A nanobody against the lysozyme inhibitor LprI-like protein, swap by swap

The target is a lysozyme inhibitor LprI-like N-terminal domain-containing protein from Pseudomonadota, with this sequence: MSPRFLLALTPLLFTTMAHAVDCANANDQGTMNQCAAEQYKAADKELNTLYQQITKRLKDNPDAKKLLVSAQRNWVAFRDAECEFSTSTVSGGSVYPLIYSLCNTNLTKARVETFKRYLTCEEGDMSCPVPEA

The starting nanobody, numbered sequentially along its chain rather than by an antibody scheme, is: QVQLVESGGGLVQAGGSLRLSCAASGSIASAIWVGWYRQAPGKQRELVAAIFLFGVLLYADSVKGRFTISRDNAKNTVYLQMNSLKPGDTAVYYCNLRLYANGEFQNYWGQGTQVTVSS

The site combines a target loop, C23 to D28, with helical surface that includes hydrophobic M32, V95, L98, I99 and L102 and polar Q29, Q39, S86 and N106. The nanobody meets it with all three CDR loops and with its framework residues Y37 and L47. Every structure here is computed, and every verdict on binding is drawn from those models, not from measurement. Each mutant is built on the running best, initially the starting design, and compared with it. All swaps are in the nanobody.

The first mutant is I32W, in CDR1, where the isoleucine rests against target L98. The swap is predicted to be severely damaging. No reliable bound arrangement emerges, so there are no new contacts to read, but the indole may simply be too bulky for this spot.

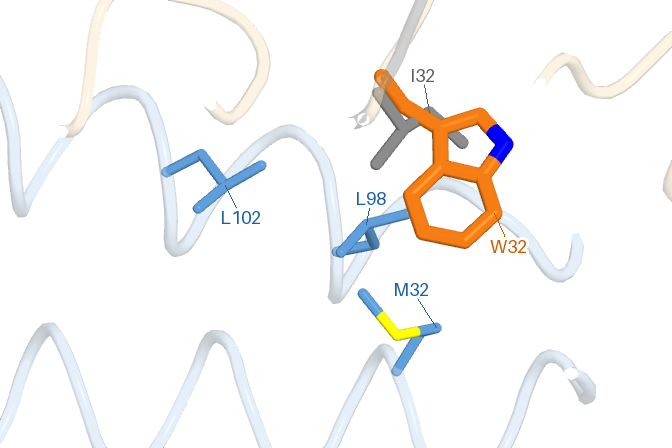
I32W beside target M32, L98 and L102, with the old side chain in gray, the new one in orange and target residues in blue. In every panel, a dashed line is a polar contact in that particular model; some don't hold up in repeat predictions, and the text doesn't count them.

F52Y/L53E/L58Y/Y100G changes three CDR2 residues and one in CDR3. F52 lies against target C23, M32, C35, Q39 and L102, L53 against target I99, and L58 against target Q39. Y100 touches target Q29 and V95 and hydrogen-bonds to S94. The combination is predicted to impair binding greatly, and the model cannot place it with confidence. A charge beside target I99 and a flexible glycine in CDR3 are both plausible liabilities, but their effects cannot be separated.

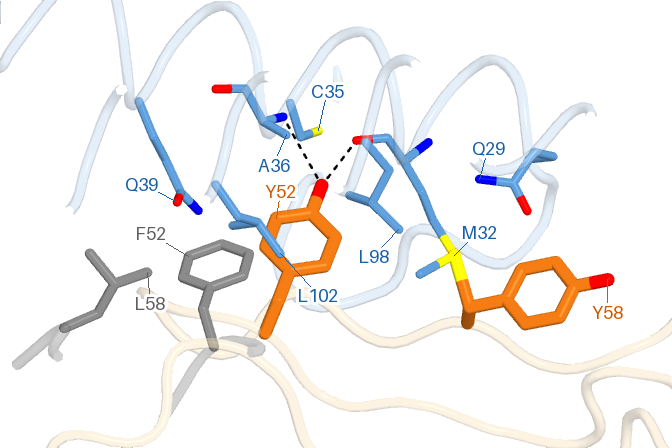
F52Y and L58Y near target Q29, M32, C35, Q39 and L102.

F52I/F105I replaces two aromatic rings, the one at 52 near target M32 and L102 and the one in CDR3 that covers target N27, D28, Q29 and M32. This is predicted to be very harmful, again without a trustworthy complex. Both rings border target M32, so shrinking them together may leave that area poorly covered.

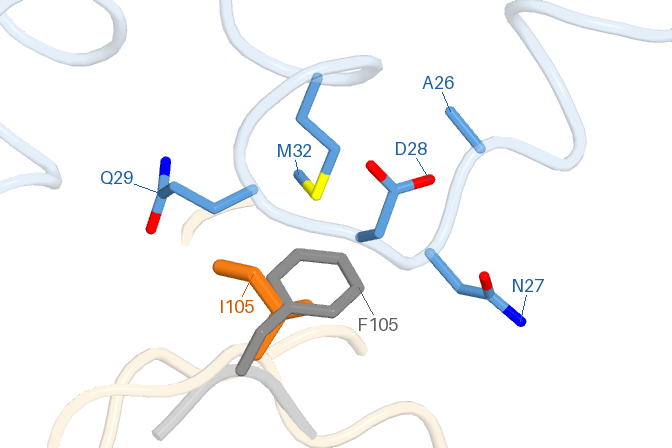
F105I with target A26, N27, D28, Q29 and M32.

F52V/V56W shrinks the broadly contacting F52 and enlarges V56, which sits against target T105, N106 and K109. The pair is predicted to be tolerated, with no real gain, so the start remains the running best. V52 keeps only target L102, while W56 touches target Q39, T105 and K109. The tryptophan may make up for some lost packing. A ring at 52 is evidently not required in every setting.

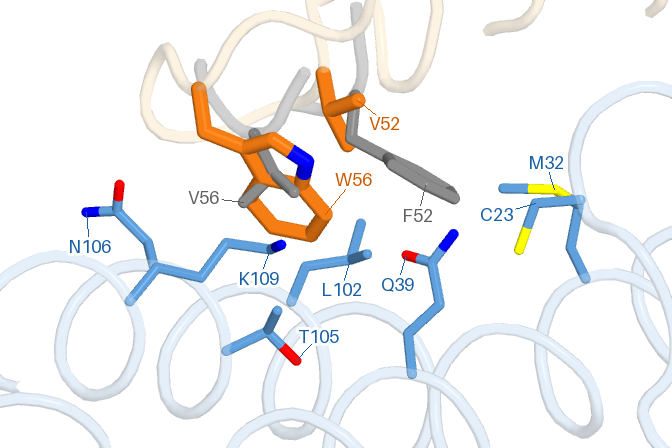
F52V and V56W among target C23, M32, Q39, L102, T105, N106 and K109.

F52K puts a lysine where the phenylalanine meets target M32, C35, L102 and their neighbors. The change is predicted to be highly damaging, and no dependable docking results. Burying a charge among mostly nonpolar side chains costs it its water with little in return, which is the likely problem.

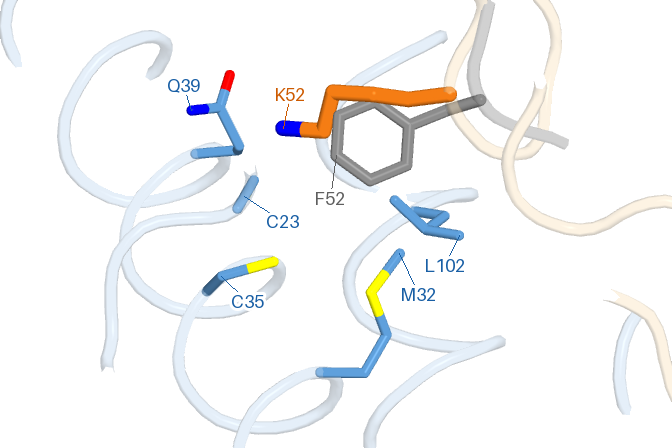
F52K, laid onto the earlier design's pose, with target C23, M32, C35, Q39 and L102.

R98N alters a CDR3 arginine that hydrogen-bonds to the backbone of target C23, A24 and A26 and leans on target M32. It is predicted to impair binding sharply. N98 still touches target M32 but makes none of those bonds, and nanobody W33 and L47 lose target A24. New hydrogen bonds from nanobody Y37 and L57 do not compensate. Asparagine is probably too short to hold the loop, whose backbone carbonyls suit a long, positively charged donor.

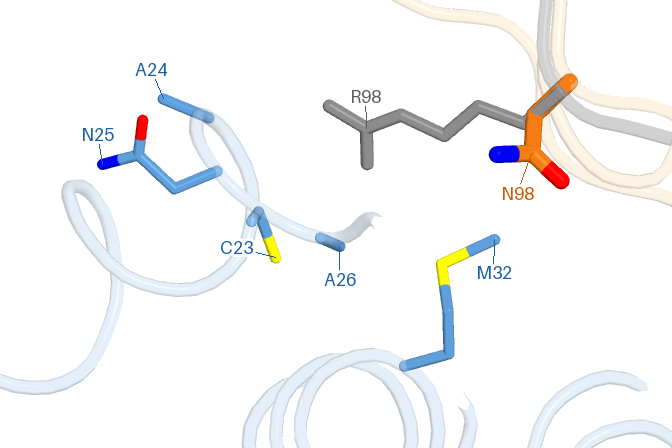
R98N beside target C23, A24, N25, A26 and M32.

Y100L removes the tyrosine that touches target Q29 and V95 and hydrogen-bonds to S94. This swap is predicted to be harmless, though no better. Leucine keeps both packing contacts and gives up the bond, suggesting that the hydroxyl contributes little.

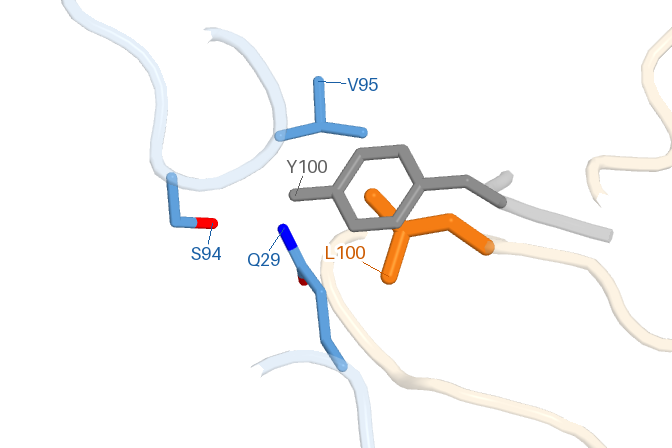
Y100L with target Q29, S94 and V95.

F54W enlarges a CDR2 ring lying against target I99, L102, C103 and N106. The mutant is predicted to be harmful. Tryptophan retains all these partners and adds target S86, so the contacts do not explain the decline. The larger ring may fit awkwardly, and touching more residues need not mean fitting better.

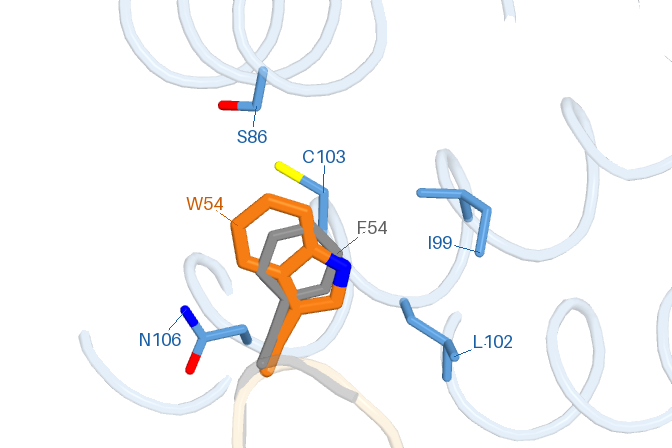
F54W against target S86, I99, L102, C103 and N106.

Y100W puts a bigger ring in place of the tyrosine beside target Q29, S94 and V95. It is predicted to be tolerated, leaving the running best unchanged. Like leucine, tryptophan touches target Q29 and V95 without bonding to S94. This position seems to accept quite different shapes.

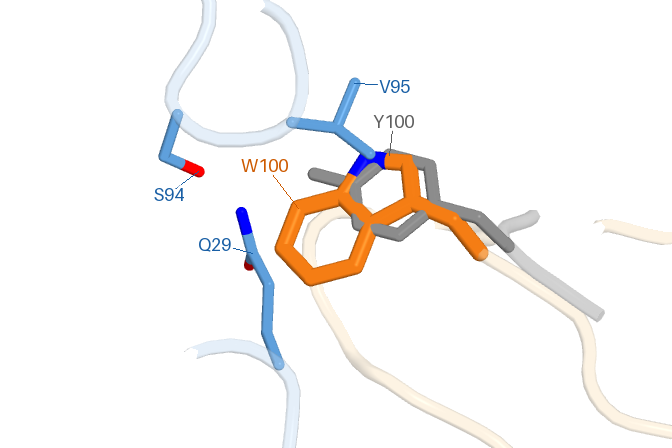
Y100W with target Q29, S94 and V95.

F54N/R98Y changes both the ring on target I99, L102, C103 and N106 and the arginine that holds the target loop. Together they are predicted to be badly damaging, and no convincing complex forms in the model. Losing hydrophobic packing and backbone hydrogen bonds at once is a likely cause, though each swap's share is unknown.

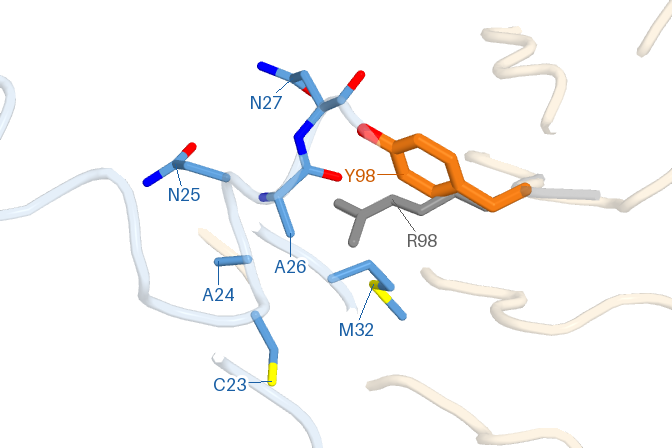
R98Y, laid onto the earlier design's pose, beside the target loop from C23 to N27 and target M32.

L58M exchanges a CDR2 leucine that touches target Q39. The swap is predicted to improve binding, and this mutant becomes the running best. M58 now contacts target C23 instead. Methionine is unbranched and flexible, so it may settle more easily into the space between loop and helix.

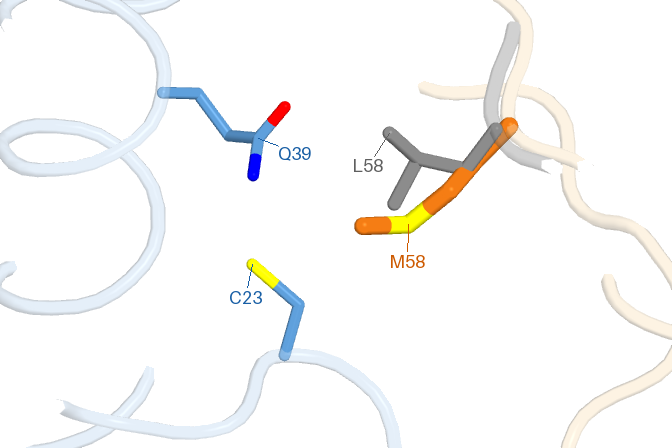
L58M between target C23 and Q39.

V34N/F52W/F54Y/A101K follows. V34 in CDR1 and A101 in CDR3 have no consistent target partner, whereas F52 and F54 cover the helical surface from target M32 and C35 across to I99 and N106. The set is predicted to be advantageous, and all four swaps join L58M in the running best. W52 packs against target M32, C35 and L102, while Y54 keeps the phenylalanine's partners and adds a hydrogen bond to target S86. N34 and K101 still make no lasting contact, and M58 loses target C23. The new rings are the likeliest source of the gain, but neither is tested alone.

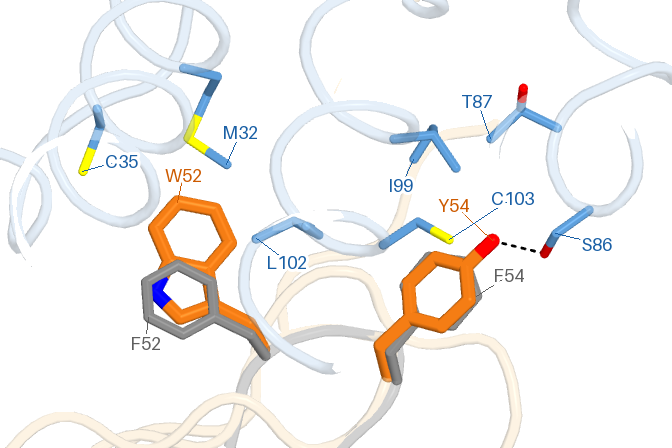
F52W and F54Y among target M32, C35, S86, T87, I99, L102 and C103.

Y54F/F105L removes the hydroxyl bonded to target S86 and replaces the ring that now touches target D28, Q29, M32 and L98. This mutant is predicted to impair binding. F54 keeps its packing but loses the bond, and L105 touches target N27, D28 and M32 while missing Q29 and L98. Either the missing bond or the smaller side chain could be responsible.

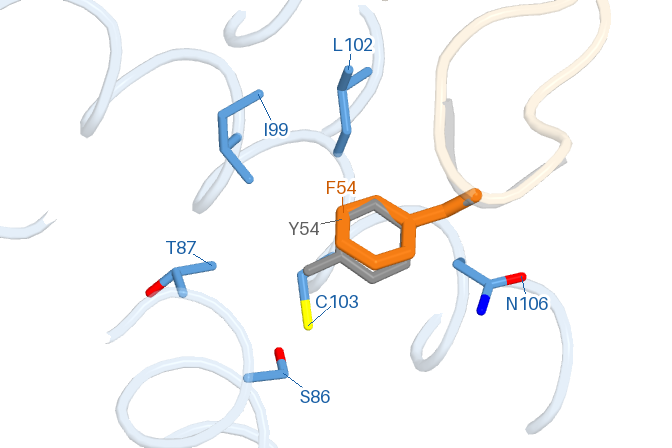
Y54F with target S86, T87, I99, L102, C103 and N106.

I32L/Y54L changes the isoleucine on target L98 and the tyrosine that links target S86 with I99, L102, C103 and N106. The pair is predicted to be harmless, but offers no advance and is not kept. L32 reaches target V95 as well as L98. L54 packs on target L102 and C103, and its backbone hydrogen-bonds to N106. The bond to target S86 is therefore dispensable here, perhaps because other contacts compensate. That casts some suspicion on F105L in the previous mutant.

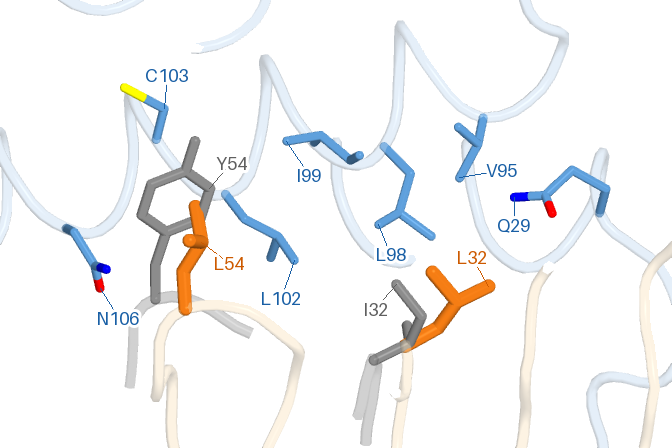
I32L and Y54L near target V95, L98, I99, L102, C103 and N106.

R98K replaces the arginine, which in the running best bonds to the backbone of target C23 and A24 and touches M32. Lysine is predicted to be tolerated, without improvement, so arginine stays. K98 bonds to the backbone of target A26 instead. Set beside R98N, this suggests that reaching the loop with a long, positive side chain matters more than which backbone group it finds.

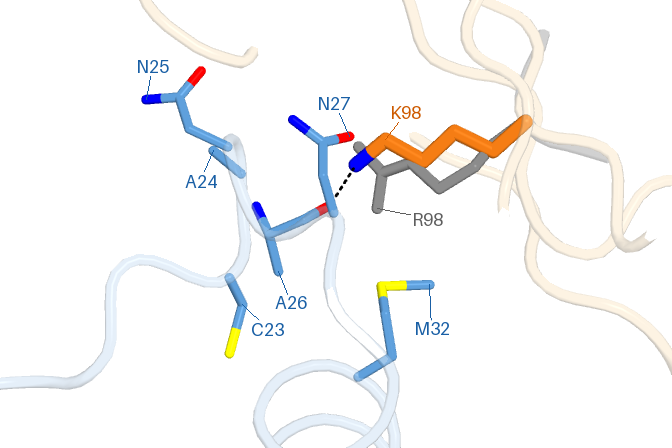
R98K beside the target loop from C23 to N27 and target M32.

L53T/Y100T brings in two threonines. L53 touches target I99, and Y100 now hydrogen-bonds to target Q29 and touches V95. The pair is predicted to be helpful and is carried into the running best. Both threonines keep their predecessors' contacts. Elsewhere, nanobody W33 trades target A24 for M32, W52 gains target Q39, V56 gains target L102, and F105 loses target L98. Smaller side chains may let the nanobody settle closer, but similar shifts accompany the neutral I32L/Y54L, so the contacts do not fully explain the gain.

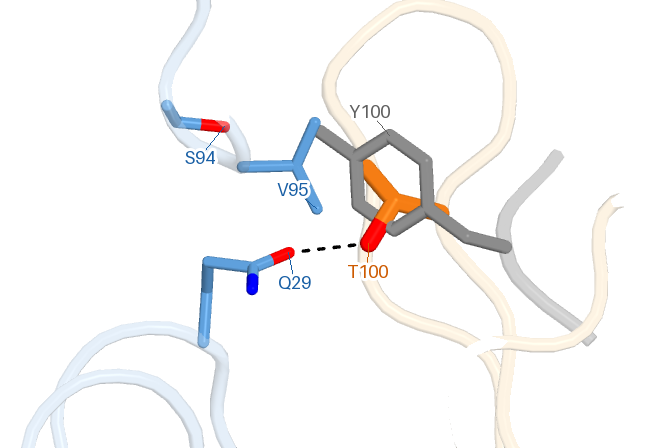
Y100T with target Q29, S94 and V95.

Y54T/L57I/R98Y/F105G alters the tyrosine spanning target S86 to N106, a CDR2 leucine that only grazes target K109, the arginine on the target loop, and the ring over target N27 to M32. It is predicted to be extremely harmful. The nanobody shifts position, with T54 bonding to target Q39 and K109, I57 losing steady contact and G105 just brushing target Q29. Y98 bonds to target Q29 instead of the loop backbone, and nanobody Y37 lets go of target A24. Removing several supports at once probably undoes the original fit.

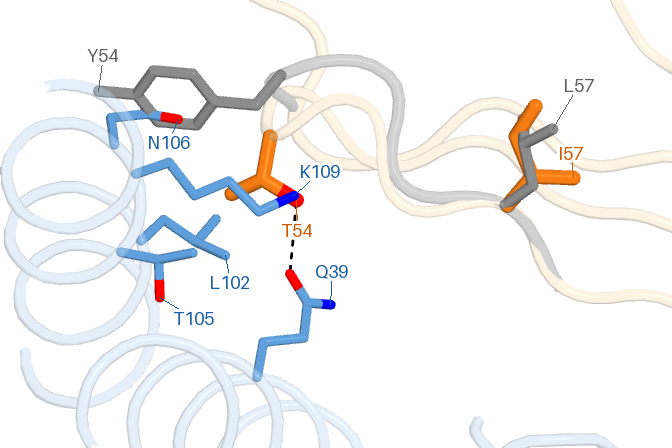
Y54T and L57I, with the old binder laid onto the new pose, near target Q39, L102, T105, N106 and K109.

The best design overall carries V34N/F52W/L53T/F54Y/L58M/Y100T/A101K. It has a confidently modelled interface and is predicted to bind far better than the start. Its sequence is: QVQLVESGGGLVQAGGSLRLSCAASGSIASAIWNGWYRQAPGKQRELVAAIWTYGVLMYADSVKGRFTISRDNAKNTVYLQMNSLKPGDTAVYYCNLRLTKNGEFQNYWGQGTQVTVSS

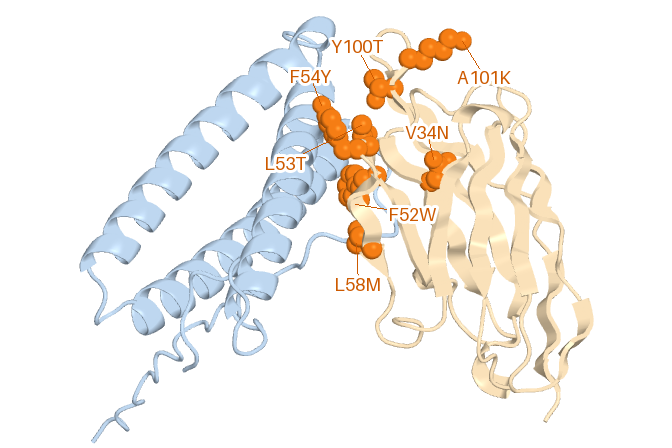
The final complex, with the target in pale blue, the nanobody in pale orange and side chains that differ from the start as orange spheres.

For this target, the predictions favor a binder that holds the loop backbone while covering the neighboring helices with hydrophobic side chains. At the loop, they favor arginine or lysine at nanobody 98, with Y37 bonded to target A24 and N107 to target N27, although those two residues are never varied. On the helices, they favor a nonpolar residue at nanobody 52, tryptophan in the best design, over target M32, C35 and L102. Nanobody 54 suits tyrosine, phenylalanine or leucine against target L102 and C103, and 32 suits isoleucine or leucine against target L98.

Methionine is preferred to leucine at nanobody 58. Phenylalanine is the safest choice at 105, since every mutant replacing it fares worse, though always alongside other swaps. Position 100 is permissive, and threonines at 53 and 100 are favored as a pair. The predictions argue against tryptophan at 32 or 54, lysine at 52, asparagine and probably tyrosine at 98, and stripping several of the main contacts at once.